Researcher: The starting design is an antibody Fv against a MmcQ/YjbR family DNA-binding protein from Opitutaceae, numbered sequentially along each chain.

Target: MAATLTLVRRLALALPEVTERLCHGTPTFYVRKKLMLRMWEDGETLVCKLPMELRDTLIDEAPDVFSTTDHYRDYPTVLINLNAVSPSVLATRITAAWREVAPAKLVAQHPTLST

Starting design: VH: QVQLQQSGPGLVKPSGTLSLTCAVSGASGSIILEESWVRQSPGRGLEWIGGILRYRKIVYSPSLKSRVTMSVDQPKNQFSLHLTSVTAADTAVYYCARQDLDGDYWGQGTLVTVSS VL: DIQLTQSPSSLSVSVGDRVTITCRASQAIVDDDAWYQQKPGKAPKLLLYAANYLQSGVPSRFSGSGSGTDFTLTISSLQPEDFATYYCQHFSLVTFFGGGTKVEIK

Predicted structure:
Amino acid sequence: MAATLTLVRRLALALPEVTERLCHGTPTFYVRKKLMLRMWEDGETLVCKLPMELRDTLIDEAPDVFSTTDHYRDYPTVLINLNAVSPSVLATRITAAWREVAPAKLVAQHPTLST
Amino acid sequence: QVQLQQSGPGLVKPSGTLSLTCAVSGASGSIILEESWVRQSPGRGLEWIGGILRYRKIVYSPSLKSRVTMSVDQPKNQFSLHLTSVTAADTAVYYCARQDLDGDYWGQGTLVTVSS
Amino acid sequence: DIQLTQSPSSLSVSVGDRVTITCRASQAIVDDDAWYQQKPGKAPKLLLYAANYLQSGVPSRFSGSGSGTDFTLTISSLQPEDFATYYCQHFSLVTFFGGGTKVEIK
């Protein structure tokens, strides 16, 4: 399956306690009450939560896939270009976003999601 | 090559339980998006029964939810369907299906007849 | 619940014809649609998803379009192997199929 909003939904909504709703008119994914993913209006850029220190490494290693802007400088997020990302990398990033944002008790209940 | 092989009885008595198993072989270790059951009445359309999503989240068709359970046997690469309190309306060809990052795969189909 | 209404229920067409099949959802659908082909005695086969992404091995004469409530499958020039029943699908957590469209010769 190609890396599209459809694949983002299939990957995100399978994770424990993830829900989707609109935020400022775009699909946005939450684990309980905390935002983990948000689509841009272009339908091709995914805002993805991650540890701040990982962001620069991802951008350095794959600048055609990962980016950021001045708006997001102080937020622990990376921009993912859905037209460039492989489906398997997208899956890894979405699971990692869940692990970053989910409550520690919820993460502990699902040890197979640590990778 | 990924293959889905169905097994289970093709004849079930009214008020009994329909039970089917799907064995998955040749999988590449790809990320599973859904493993599901779909049925089709003779000469009629397709009906999704339910799906097992990644990490064992199970979702059922609202119309069948009260009578259906699904389960996974991960060591055996098998997933199963149980439909209780069957009637003649449950007579159909039953398919198992798998969607992963690499493809969309279907079992051979099993005609299950509900008859006294 | 989302209901999918396919039209027409059947088509009589000739090889080389352009075929258009329509699927209407009871609620707006953003990107959760697919089209399946099924031949007699065979399991369904995924043709395309996310409006216009072709599954691997599907010929380019198949295309999809639409958003919101209306989606179409188009076969630009029908081939003999394309006589089949076509189903639209909506999927997210719960999956729904349309009633099918039988494409038959003549």

How does it sit?

Modeller: Every structure and binding effect here is computed, not measured. The Fv covers the target's N-terminus and the following helix. VH Leu33 lies against target Met1, Leu7, Arg10 and Leu11, with VH Leu101 nearby. Target Arg10 forms a salt bridge with VH Glu34 and a hydrogen bond with VH Gln99. CDR-H2 reaches target Ala14 and Leu15, while VL Tyr49 meets target Met1 and Ala2.

Researcher: What happens with tyrosine in place of both VH Leu33 and VH Arg54?

Modeller: The pair brings a large predicted loss, and no reliable pose emerges. VH Leu33 occupies a mostly hydrophobic patch, whereas VH Arg54 only grazes target Leu11, Ala14, Ala91 and Thr95. The rings may be too bulky, but this step cannot separate their effects.

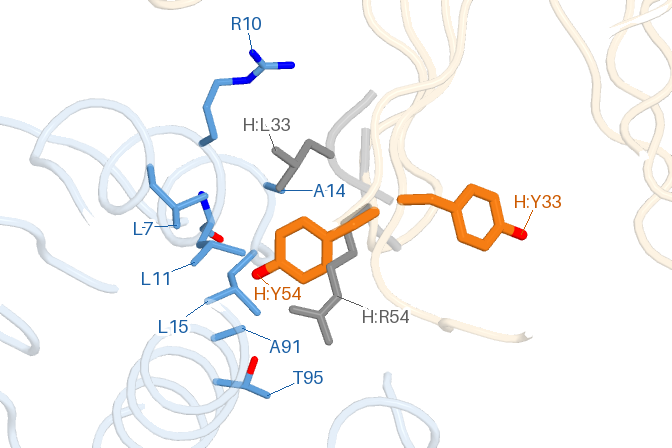
Tyrosines at VH 33 and 54 are overlaid on the earlier pose near target Leu7, Arg10, Leu11 and Ala14, with old side chains gray, new ones orange and target residues blue. Dashes in these pictures mark polar contacts in a single prediction; the description keeps to bonds found in a majority of the models.

Researcher: And phenylalanine in place of VH Lys57?

Modeller: It is far inferior by the score, with no dependable placement on the target. The lysine hydrogen-bonds to the backbone of target Leu13. A phenyl ring has no donor, which may explain the loss.

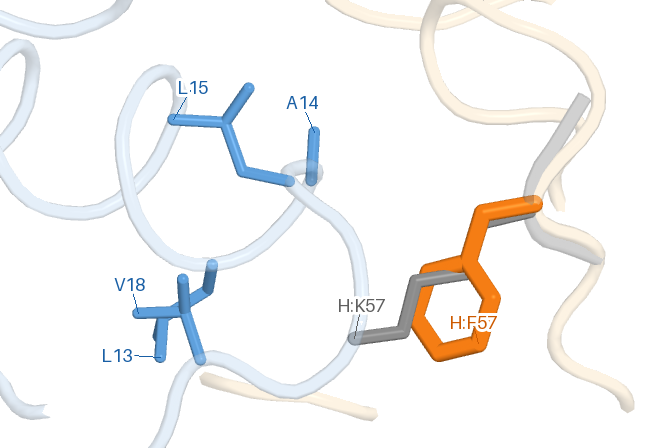
Phenylalanine in place of VH Lys57 is overlaid on the earlier pose near target Leu13, Ala14 and Leu15.

Researcher: What about arginine in place of VL Tyr53?

Modeller: That comes out ahead in the prediction and becomes the current lead. The tyrosine in CDR-L2 touches target Ala2 and Thr4; arginine keeps only Thr4, and VL Phe91 loses target Thr6. A flexible polar side chain may suit this loop, but the contacts do not explain the gain.

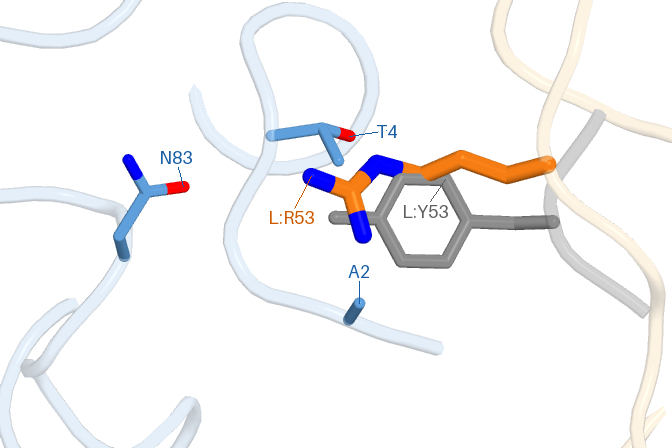
Arginine in place of VL Tyr53 is shown with target Ala2, Thr4 and Asn83.

Researcher: How does tyrosine in place of VL Ala50 fare?

Modeller: It is predicted to weaken binding, so alanine stays. The ring extends alanine's contact with target Thr4 to Thr6, and the VL contacts lost in the previous step return. However, VH Lys57 leaves target Ala14 and VL Leu93 leaves target Leu13. Bulk at one end of the site may tilt the Fv away from the other.

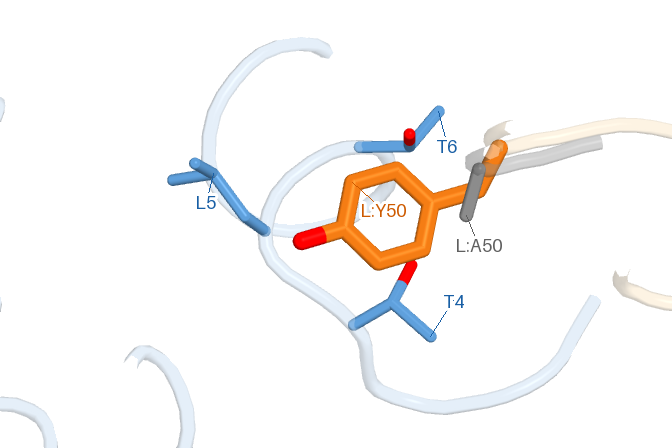
Tyrosine in place of VL Ala50 is shown with target Thr4, Leu5 and Thr6.

Researcher: And asparagine in place of VH Leu33?

Modeller: The variant falls far behind in the prediction and has no trustworthy pose. Asparagine is near leucine in size, but its polar amide probably makes a poor partner for target Met1, Leu7 and Leu11.

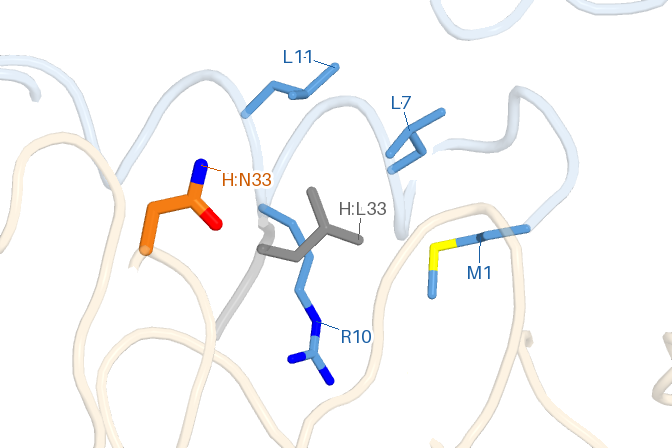
Asparagine in place of VH Leu33 is overlaid on the earlier pose among target Met1, Leu7, Arg10 and Leu11.

Researcher: What does tryptophan in place of VH Arg54 do?

Modeller: It gives a predicted loss and is dropped. The indole rests against target Leu11, Ala14 and Ala91, which arginine only brushes, but VH Leu53 loses target Ala14. The ring may be displacing its neighbour.

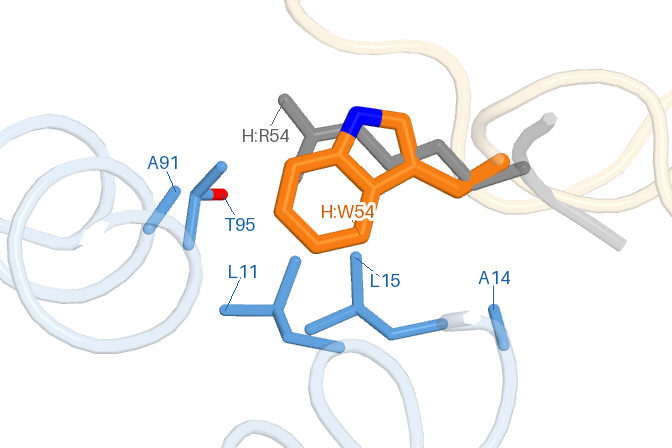
Tryptophan in place of VH Arg54 is shown with target Leu11, Ala14, Ala91 and Thr95.

Researcher: What about glutamate in place of both VH Tyr55 and VH Leu101?

Modeller: Together they are predicted to weaken binding greatly, leaving the pose uncertain. VH Tyr55 covers target Leu15 and Leu113. VH Leu101 touches target Leu7 and Pro87, and its backbone hydrogen-bonds to that of target Met1. Charge is probably costly against such nonpolar surfaces, though either replacement could be responsible.

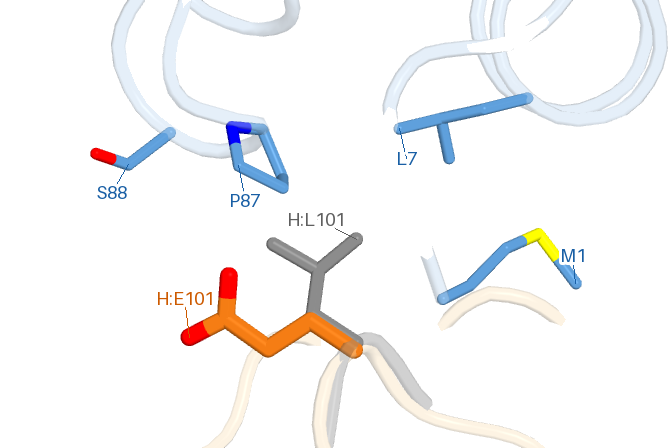
Glutamate in place of VH Leu101 is overlaid on the earlier pose near target Met1, Leu7 and Pro87.

Researcher: And valine in place of VH Leu101?

Modeller: Valine is superior by the score and joins the current lead. It keeps the backbone bond and target Pro87, while trading target Leu7 for packing against Met1. VH Ile31 now reaches target Pro87 and Ser88, and VH Lys57 gives up target Ala14 but bonds to the backbone of Leu15. The shorter side chain may let this particular design settle differently.

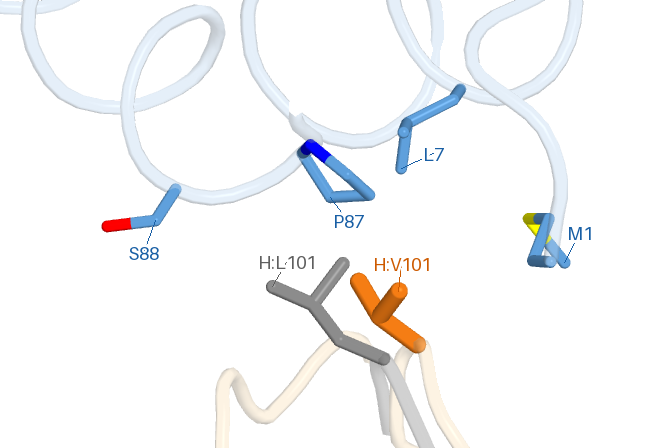
Valine in place of VH Leu101 is shown with target Met1, Leu7, Pro87 and Ser88.

Researcher: How about tryptophan in place of VH Val101?

Modeller: The predicted loss is large, and no convincing pose remains. The space by target Met1 and Pro87 accepts valine or leucine but is probably too tight for an indole.

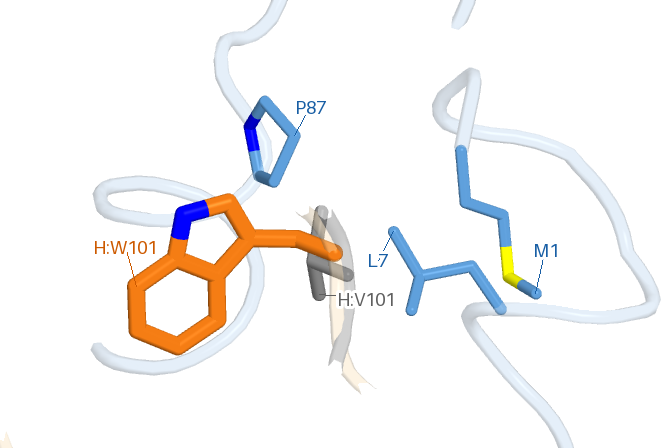
Tryptophan in place of VH Val101 is overlaid on the earlier pose near target Met1, Leu7 and Pro87.

Researcher: What follows from phenylalanine in place of VH Tyr55, with tryptophan in place of VL Phe91?

Modeller: The pair is predicted to strengthen binding, and both enter the current lead. VH Phe55 keeps target Leu15 and Leu113, giving up Ala14 and the tyrosine's hydrogen bond to Thr95. VL Trp91 retains target Arg10 and adds Leu13. VH Lys57 regains target Ala14, while VH Ile31 loses target Pro87 and VH Glu34 loses its salt bridge. Wider nonpolar coverage of the helix may outweigh those losses, but neither replacement can be credited alone.

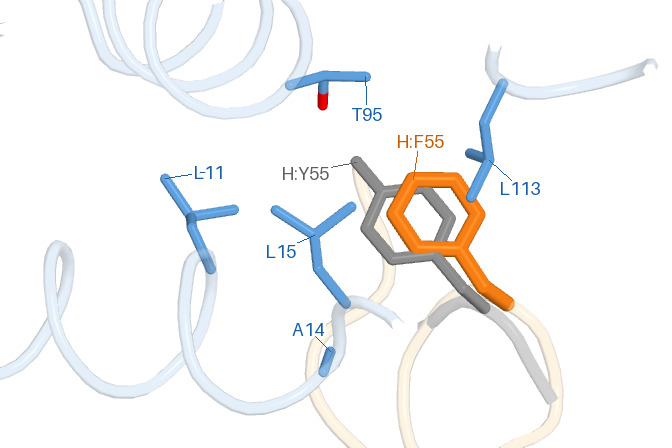
Phenylalanine in place of VH Tyr55 is shown with target Ala14, Leu15, Thr95 and Leu113.

Researcher: And leucine in place of VH Val101, with serine in place of VL Ile29?

Modeller: They finish about level in the prediction, so the current lead stands. Leucine keeps the backbone bond and target Pro87 and regains Leu7, while VH Ile31 loses target Ser88. Neither residue at VL 29 holds a lasting contact. Valine's earlier advantage may depend on its surroundings.

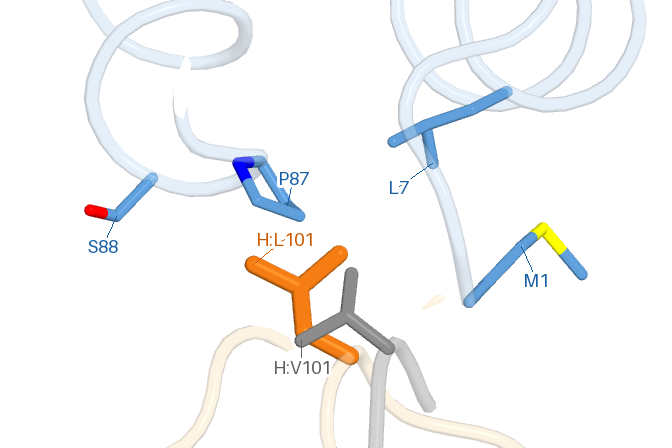
Leucine in place of VH Val101 is shown with target Met1, Leu7, Pro87 and Ser88.

Researcher: What about serine in place of VL Ile29 alone?

Modeller: The score is essentially unchanged, and isoleucine stays. This CDR-L1 position again makes no stable contact. VH Phe55 picks up target Ala14 and VL Ala50 picks up target Thr6, without evident benefit.

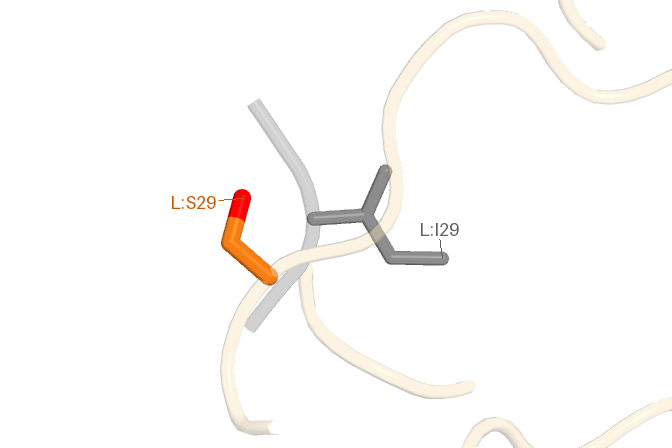
Serine in place of VL Ile29 is shown, with no target residue near enough to draw.

Researcher: And serine in place of VL Ile29, with lysine in place of VL Arg53?

Modeller: That is a predicted tie, and neither is kept. The serine still stays clear of the target. Lysine only skims target Thr4, where arginine packs, suggesting that contact matters little.

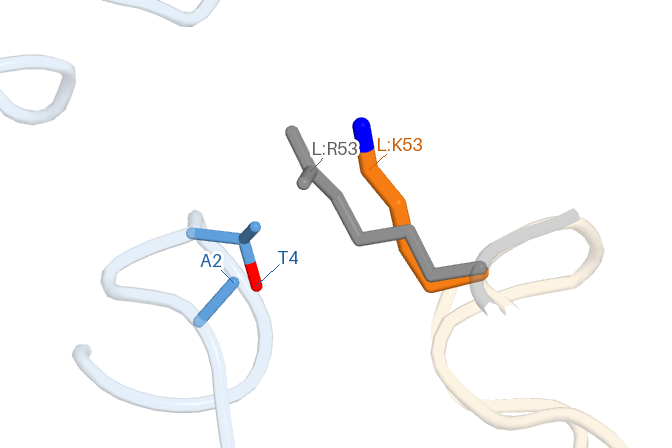
Lysine in place of VL Arg53 is shown with target Ala2 and Thr4.

Researcher: How does tyrosine in place of VL Leu93 do?

Modeller: It comes out behind in the prediction, so leucine stays. Both residues touch target Leu13, and VH Phe55 gains target Ala14. Leucine's shape may fit better, though the contacts show no clear cause.

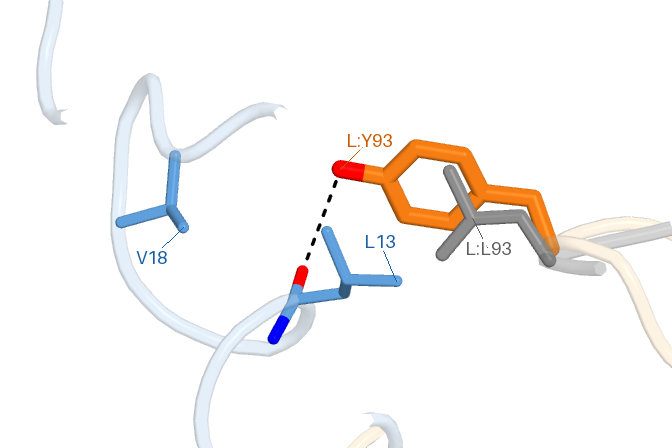
Tyrosine in place of VL Leu93 is shown with target Leu13 and Val18.

Researcher: And lysine in place of VL Arg53 alone?

Modeller: It is comparable by the score, and arginine remains. Contact with target Thr4 again fades, while target Ala14 exchanges VH Lys57 for VH Phe55. Either long, positively charged side chain seems to serve.

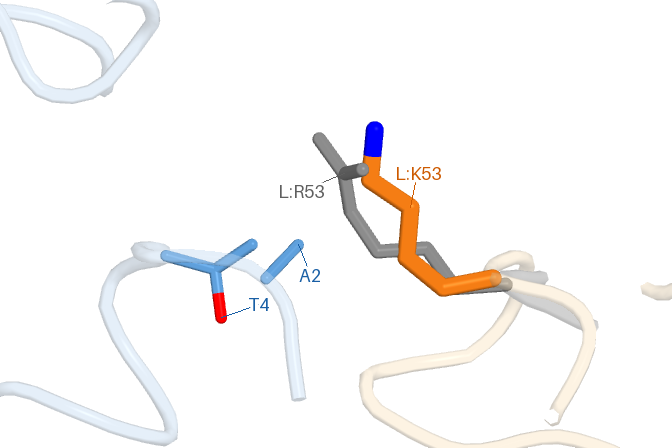
Lysine in place of VL Arg53, as a single replacement, is shown with target Ala2 and Thr4.

Researcher: Which design is best overall?

Modeller: The one carrying VH Phe55, VH Val101, VL Arg53 and VL Trp91. It is far superior to the start by the score, and its predicted interface is confident.

Final design: VH: QVQLQQSGPGLVKPSGTLSLTCAVSGASGSIILEESWVRQSPGRGLEWIGGILRFRKIVYSPSLKSRVTMSVDQPKNQFSLHLTSVTAADTAVYYCARQDVDGDYWGQGTLVTVSS VL: DIQLTQSPSSLSVSVGDRVTITCRASQAIVDDDAWYQQKPGKAPKLLLYAANRLQSGVPSRFSGSGSGTDFTLTISSLQPEDFATYYCQHWSLVTFFGGGTKVEIK

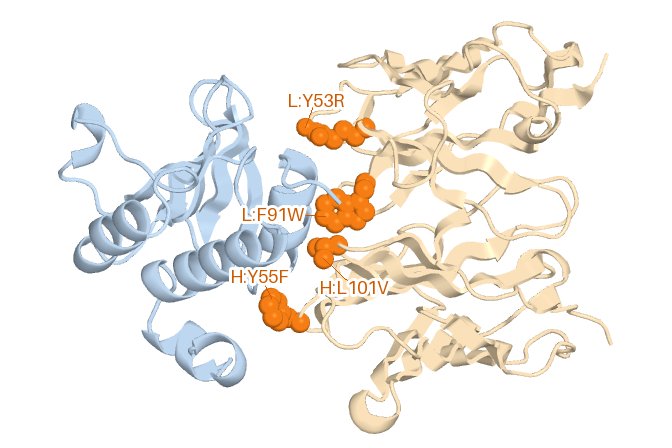
The final complex shows the target in pale blue and the binder in pale orange, with side chains that differ from the start as orange spheres.

Researcher: What does this target want from a binder?

Modeller: The predictions favor compact hydrophobic side chains over the target's Met1, Leu7 and Pro87 patch: leucine at VH 33, and valine or leucine at VH 101, whose backbone bonds to target Met1. They favor lysine at VH 57 for the backbone of target Leu13, and leucine at VL 93 against that same residue. Phenylalanine at VH 55, on target Leu15 and Leu113, is favored jointly with tryptophan at VL 91, on target Arg10 and Leu13. VL 53 suits arginine or lysine, and VL 29 tolerates serine. The hydrogen bonds from VH Gln99 to target Arg10 and VL Tyr49 to target Ala2 persist, though untested by replacement.

The predictions disfavor asparagine at VH 33, the paired glutamates at VH 55 and 101, and aromatic rings at VH 54, 57 or 101 and VL 50 or 93. A larger side chain can touch more of the target and still give a poorer predicted fit.